# Design review: an antibody Fv against rat platelet factor 4

A lysine on one strand of rat platelet factor 4 stood out at this site, met in the starting design by both CDR-H2 and CDR-H3. All structures were computed, and all effects came from comparing predictions rather than measurements.

Target: VTRASPEESDGDLSCVCVKTSSSRIHLKRITSLEVIKAGPHCAVPQLIATLKNGSKICLDRQVPLYKKIIKKLLES

Starting design: VH: EVQLVQSGAEVKKPGASVKVSCKASGYTFTDHPMHWVRQAPGQGLEWIGYIDPKFGKTTYRRKFQGRVTMTADTSTSTVYMELSSLRSEDTAVYYCARLQVTSDLRNSRDYWGQGTLVTVSS VL: DVQVTQSPSSLSASVGDRVTITCRSSQSLLDDNGNNYLSWYLHKPGKAPQLLIYEASIRESGVPDRFSGSGSGTDFTLTISSLQPEDFATYYCQQNYDAPWTFGQGTKVEIK

Predicted starting complex, target first:
Amino acid sequence: VTRASPEESDGDLSCVCVKTSSSRIHLKRITSLEVIKAGPHCAVPQLIATLKNGSKICLDRQVPLYKKIIKKLLES
Amino acid sequence: EVQLVQSGAEVKKPGASVKVSCKASGYTFTDHPMHWVRQAPGQGLEWIGYIDPKFGKTTYRRKFQGRVTMTADTSTSTVYMELSSLRSEDTAVYYCARLQVTSDLRNSRDYWGQGTLVTVSS
Amino acid sequence: DVQVTQSPSSLSASVGDRVTITCRSSQSLLDDNGNNYLSWYLHKPGKAPQLLIYEASIRESGVPDRFSGSGSGTDFTLTISSLQPEDFATYYCQQNYDAPWTFGQGTKVEIK
């Protein structure tokens, strides 16, 4: 008898972000931001922004605009 | 290895509703939004909308607002598109698609379902 | 809404011809990072659309070198350098800068 635990089911256990887009994205195009903390599958924290068009981009944590992005999203 | 498998063809009468499913496999379902695109006979491609299964966020083209509902079931990795108040002009092949826009995320290639023919006739 | 308009609506060509299709957007598709949110698709009856080019000029994996995209802002071009028998299809440009995503009306490439 096999008990299945349907977690991540494949070799997707790497970082979600494979590159970061330029830090220069217009704030009005961002609708949400996801923060994925570092862990066994990805040694760095990841910042994933969803744009108005539904696509997702990866932001560099060292971008000075990080604070402004979070502030804008909290005020909306 | 990514696959998008859609439910089978449907024949409907005007005024009815149709619900098309799209089962995703081979990637982390919540990493990517799912789009719906249709093509009526003799017409070009028409974007309907998308759902982001991670947050449940939907965006629909204005002409479909009020008639279309997209939902996602993360336990089965399946997206649904329901179109109500069907008219003859809704006869089309409906595609689900995971569309390439940027290359920032893993598995950011373009993938399309096989298409689902919906026929609306009296 | 952002509109994209293709030219021509159809064309006839022979195998080996160079084919050029243009796409004009009602507003700029260029973001602050220099990326153009314009894709090109190939579509054959009975098959799902196939992505050829994204970000105006980047060829999708597995797409032959004879396909290339160029342009920026509002004016974009798809070029097929030497038309092959499998290239007779309808081609669409598609903007993905803003929702709603919009496709051009299509360009049908027919054998002559």

Numbering runs sequentially along each chain, with binder residues marked heavy or light. Each variant was built on the reference, the best design up to that point.

## 1. Heavy K54→R, T102→S and D104→Y

Heavy K54 in CDR-H2 formed a salt bridge with target E34. In CDR-H3, heavy T102 hydrogen-bonded to the target K56 backbone, and heavy D104 paired with target K19. Of the two designs, the variant was the better predicted binder and became the reference.

Arginine reached target E7 as well as E34, and serine kept the backbone bond. Tyrosine lay across target K19, T20, S21, I57 and C58, perhaps repaying the lost salt bridge with broader packing, though no mutation was tested alone.

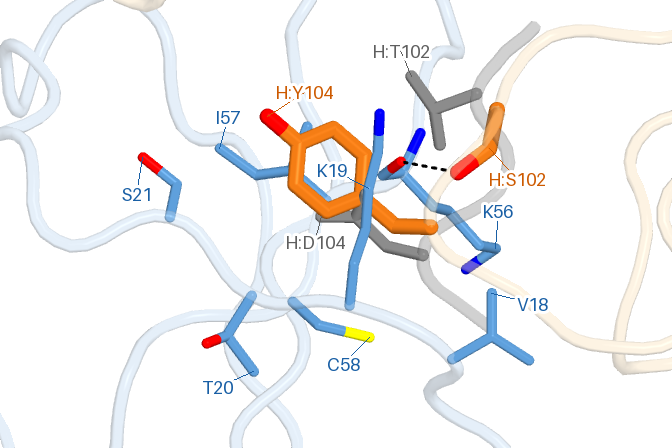
Heavy D104→Y and T102→S, old side chains gray and new orange, beside target V18–S21 and K56–C58 in blue. Throughout, dashed lines are the polar contacts of just the one model drawn; the discussion ignores those that don't recur across predictions.

## 2. Heavy F29→S, light Y37→L and A99→S

Light Y37 in CDR-L1 grazed target S55, while heavy F29 and light A99 had no lasting contacts. With these mutations in place, predicted binding was about the same, and the reference stayed. Leucine only brushed target N53 and neither serine engaged, suggesting the changes were peripheral.

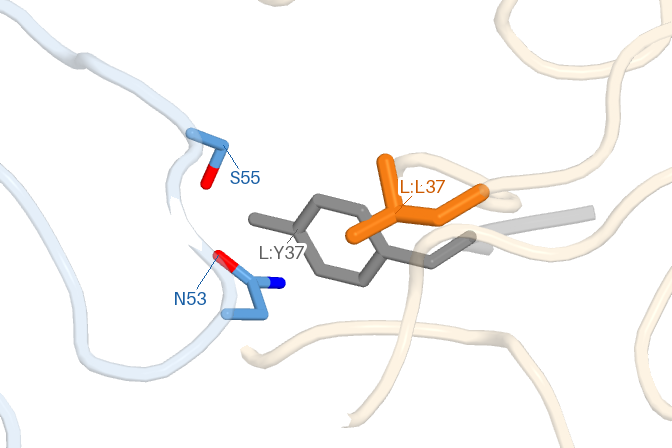
Light Y37→L near target N53 and S55.

## 3. Heavy V101→L and R106→T

In CDR-H3, heavy V101 rested on target S55, and heavy R106 hydrogen-bonded to target S14 and the C15 and V16 backbones. The predicted effect on binding was unfavorable. Threonine held target V16 and V18 but lost S14 and C15, while leucine scarcely met S55. Shorter reach or poorer packing could have been responsible.

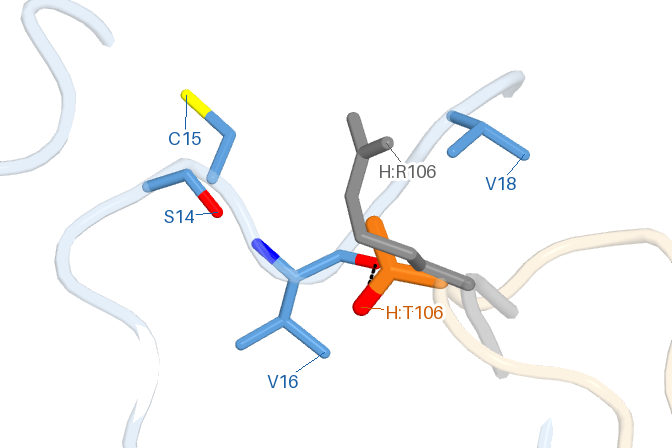
Heavy R106→T beside target S14–V16 and V18.

## 4. Heavy S103→V and Y104→I, light Y37→T

Heavy S103 hydrogen-bonded to target K19, heavy Y104 covered the surrounding patch, and light Y37 skimmed target S55. In this variant, the binder's modelled hold was far weaker. No reliable arrangement of the complex emerged, so blaming the lost hydroxyl or either lost ring would be conjecture.

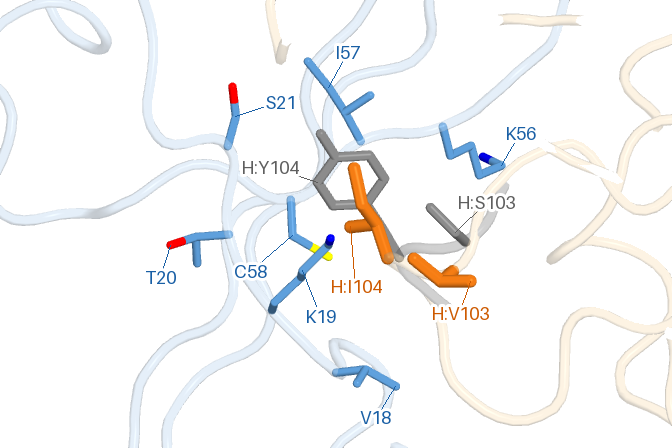
Heavy Y104→I and S103→V with target V18–S21 and K56–C58.

## 5. Heavy P33→Q and R106→L

Heavy P33 in CDR-H1 had no stable partner, whereas heavy R106 bonded along target S14–V16. Given these mutations, expected binding was greatly diminished. Glutamine gained bonds to the target K52 and G54 backbones, but leucine could not replace arginine's side-chain hydrogen bonds, and light Y97 and W101 lost theirs to target N53. The losses apparently outweighed the gains.

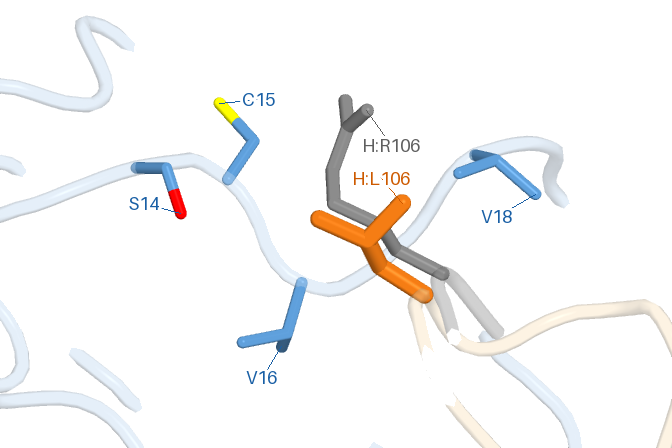
Heavy R106→L beside target S14–V16 and V18.

## 6. Heavy Y104→H, light E55→I

Heavy Y104 spanned target K19–S21, I57 and C58; light E55 in CDR-L2 had no persistent contact. This pair of mutations badly hurt predicted binding. Histidine kept tyrosine's partners and added a bond to the target C58 backbone, so its own contacts did not explain the drop. Heavy S102 and R106 lost hydrogen bonds, possibly reflecting a shifted loop.

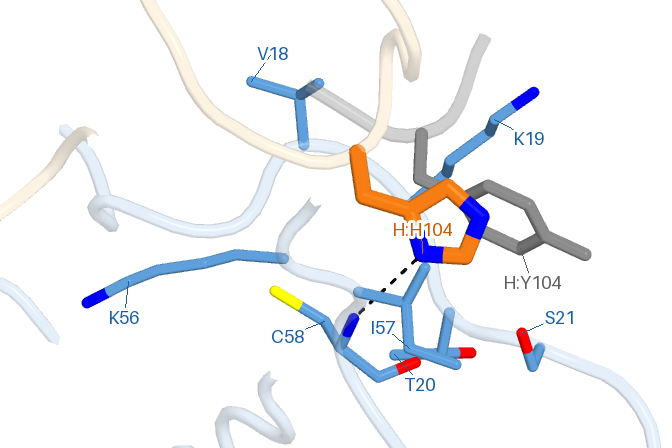
Heavy Y104→H against target V18–S21 and K56–C58.

## 7. Heavy P33→F and Q100→P

Neither heavy P33 nor heavy Q100, in CDR-H3, consistently touched the target. Between variant and reference, the prediction favored the variant, and both mutations were carried forward.

Phenylalanine settled against target T50 and G54, and proline against G54 and S55. Glycine leaves a strand's backbone accessible, which plausibly suited these nonpolar rings. Proline may also have stiffened CDR-H3, but their contributions were not separated.

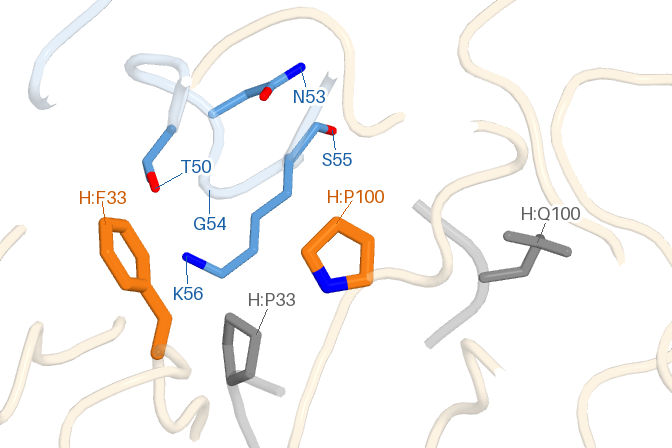
Heavy P33→F and Q100→P around target T50 and N53–K56.

## 8. Heavy H32→Y, light N96→Y

Heavy H32 in CDR-H1 brushed target K56, and light N96 in CDR-L3 bonded to target N53 through its own backbone. With both tyrosines in place, computed binding roughly matched the reference, which was retained. Heavy Y32 leaned on target K56, while heavy F33 left T50, perhaps an even trade. The light-chain backbone bond survived.

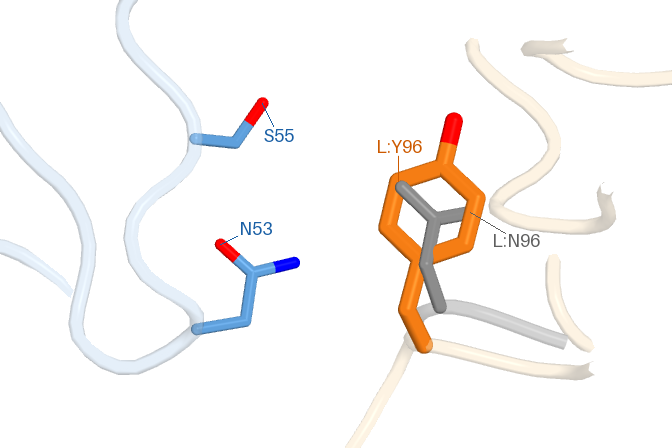
Light N96→Y near target N53 and S55.

## 9. Heavy S102→T, light N96→F

Heavy S102 bonded to the target K56 backbone, and light N96 to target N53. The mutations' computed effect on binding was adverse. Both bonds persisted, and each new side chain added packing against its partner, so the contacts offered no clear explanation.

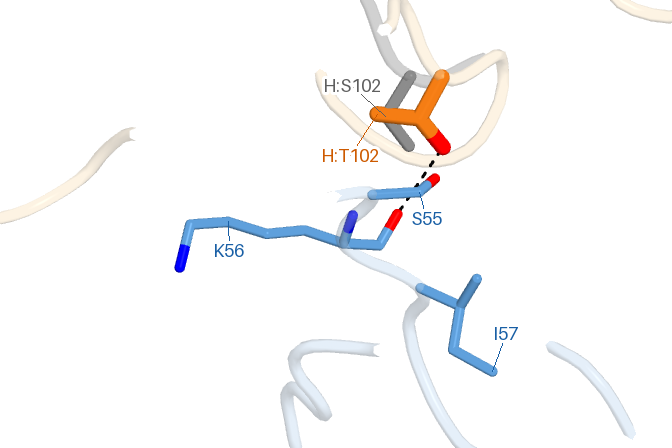
Heavy S102→T beside target S55–I57.

## 10. Heavy Y50→D and R106→W

Heavy Y50 in CDR-H2 bonded to the target K52 backbone, and heavy R106 engaged target S14–V16 and V18. The variant's predicted grip was much weaker. Aspartate found no partner, and tryptophan retained target V16 and V18 without S14 or C15. Bulk seemed a poor substitute for arginine's flexible hydrogen-bonding tip, although losing tyrosine may also have mattered.

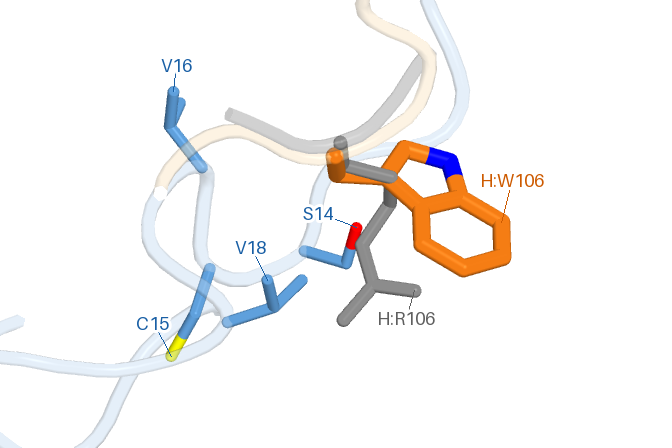
Heavy R106→W beside target S14–V16 and V18.

## 11. Light Y37→F and P100→N

Light Y37 made glancing contact with target L51, N53 and S55; light P100 in CDR-L3 had no regular partner. Given these mutations, binding was expected to improve, and the variant became the reference.

Phenylalanine nestled against target L51, suggesting that a ring without the hydroxyl better suited this hydrophobic spot. Asparagine made no lasting contact, but could have acted through loop shape.

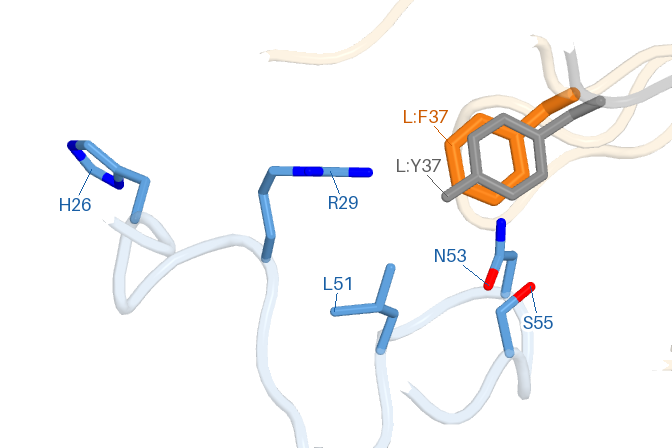
Light Y37→F among target H26, R29, L51, N53 and S55.

## 12. Heavy F33→P, R54→K and Y104→D

Heavy F33 covered target T50, N53 and G54, heavy R54 paired with target E34, and heavy Y104 lay over target K19–S21. Restoring the starting residues sharply hurt modelled binding. Lysine kept the E34 salt bridge and aspartate regained one with target K19, but proline touched only target K56. Charge pairing apparently could not replace the aromatic packing.

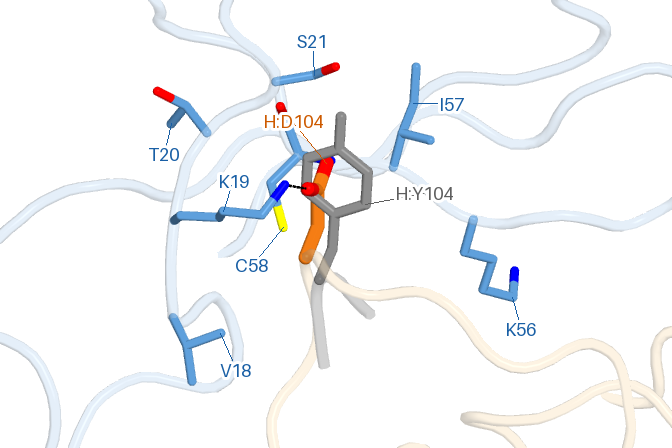
Heavy Y104→D against target V18–S21 and K56–C58.

## 13. Heavy R54→D, light N96→L and A99→Y

Heavy R54 contacted target R3 and E34, light N96 bonded to target N53, and light A99 grazed target K52 and N53. Of the two designs, the reference was by far the better predicted binder. The mutated light positions kept their contacts, whereas aspartate disengaged. Replacing the positive partner of target E34 with an acid was the likeliest cause, though not an isolated one.

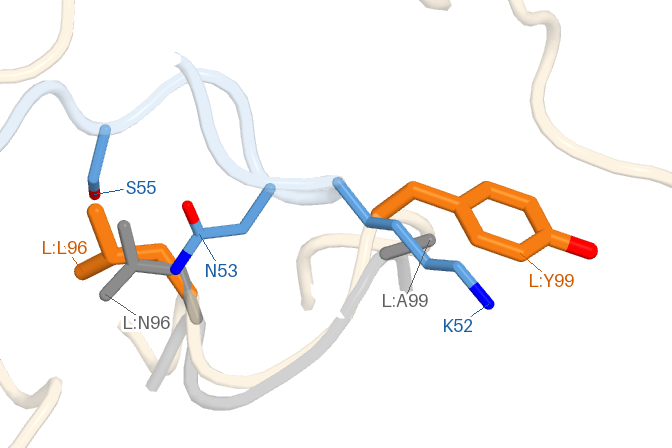
Light N96→L and A99→Y near target K52, N53 and S55.

## 14. Light I58→K and Y97→Q

Light I58 in CDR-L2 had no firm contact, and light Y97 in CDR-L3 skimmed target R29 and N53. With these mutations in place, predicted binding was slightly weaker. Glutamine kept those faint contacts, while lysine approached target K19, where repulsion may have carried a small cost.

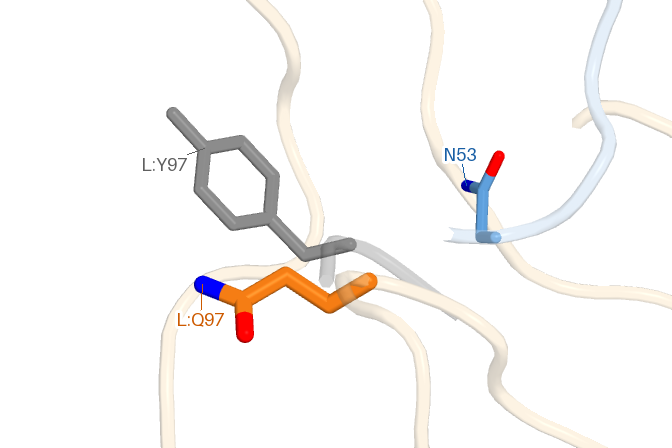
Light Y97→Q near target N53.

## 15. Heavy R54→E and R106→G, light N33→D

Heavy R54 paired with target E34, heavy R106 followed target S14–V16 and V18, and light N33 in CDR-L1 bonded to target S21. The variant's computed hold was far weaker. Glutamate turned to target T2, glycine kept only the V16 backbone bond, and aspartate added contact with target H26. Losing the arginine side chains probably outweighed these new contacts.

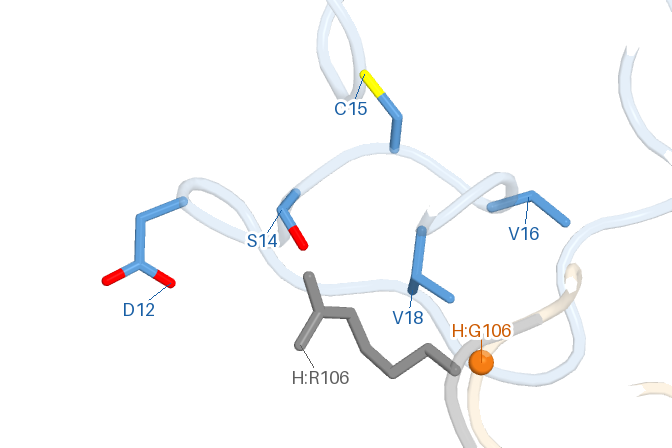
Heavy R106→G beside target D12, S14–V16 and V18.

## 16. Heavy L105→V, light D31→W

Heavy L105 in CDR-H3 rested on target K56, and light D31 in CDR-L1 formed a salt bridge with target R29. Given these mutations, expected binding was slightly diminished. Valine still touched K56, and tryptophan lay against target R29 and L51. That packing may have partly offset losing the salt bridges to target R29 and, from heavy R54, to target E34.

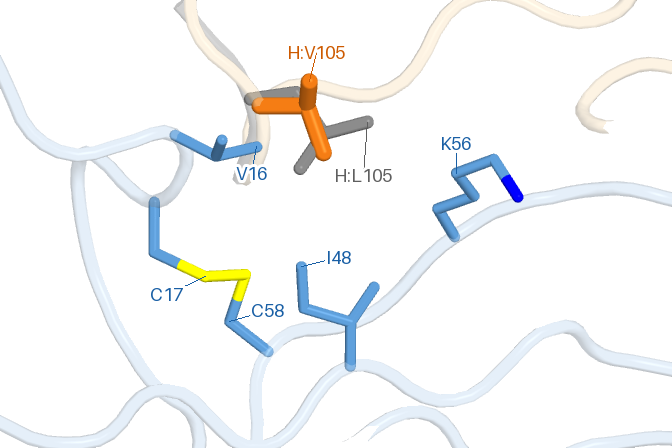
Heavy L105→V among target V16, C17, I48, K56 and C58.

## The resulting design

Variant 11 was the best overall, with far better predicted binding than the start. It carried heavy P33→F, K54→R, Q100→P, T102→S and D104→Y, plus light Y37→F and P100→N.

Final design: VH: EVQLVQSGAEVKKPGASVKVSCKASGYTFTDHFMHWVRQAPGQGLEWIGYIDPRFGKTTYRRKFQGRVTMTADTSTSTVYMELSSLRSEDTAVYYCARLPVSSYLRNSRDYWGQGTLVTVSS VL: DVQVTQSPSSLSASVGDRVTITCRSSQSLLDDNGNNFLSWYLHKPGKAPQLLIYEASIRESGVPDRFSGSGSGTDFTLTISSLQPEDFATYYCQQNYDANWTFGQGTKVEIK

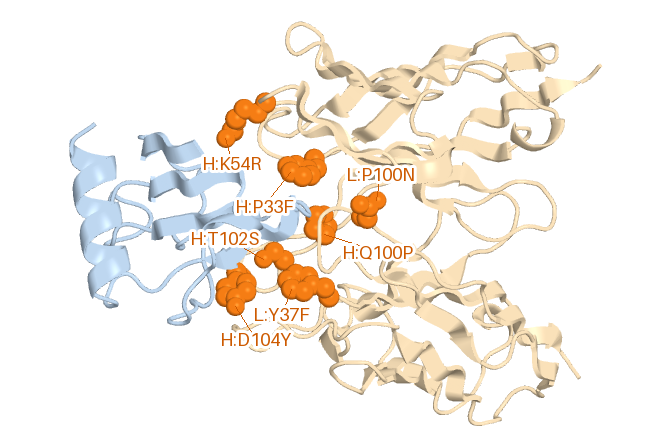
The whole final complex, with the target pale blue, the binder pale orange and side chains changed from the start as orange spheres.

## What this target wants

Mutations always came in groups, so preferences at single positions remained inferences. The predictions favored an interface carried by CDR-H3: tyrosine at heavy 104 across target K19–S21, I57 and C58, serine at heavy 102 bonding to the target K56 backbone, and a long, hydrogen-donating arginine at heavy 106 reaching target S14 and C15.

Around that core, they favored nonpolar rings, with heavy F33 and P100 over target G54 and light F37 against target L51. Complementary charges completed the site, with heavy R54 facing target E34 and, more tentatively, light D31 facing target R29.

The predictions argued against acids at heavy 54 and, mildly, against positive charge near target K19. Above all, they disfavored every variant that replaced heavy Y104 or R106, even when the backbone bonds at those positions survived.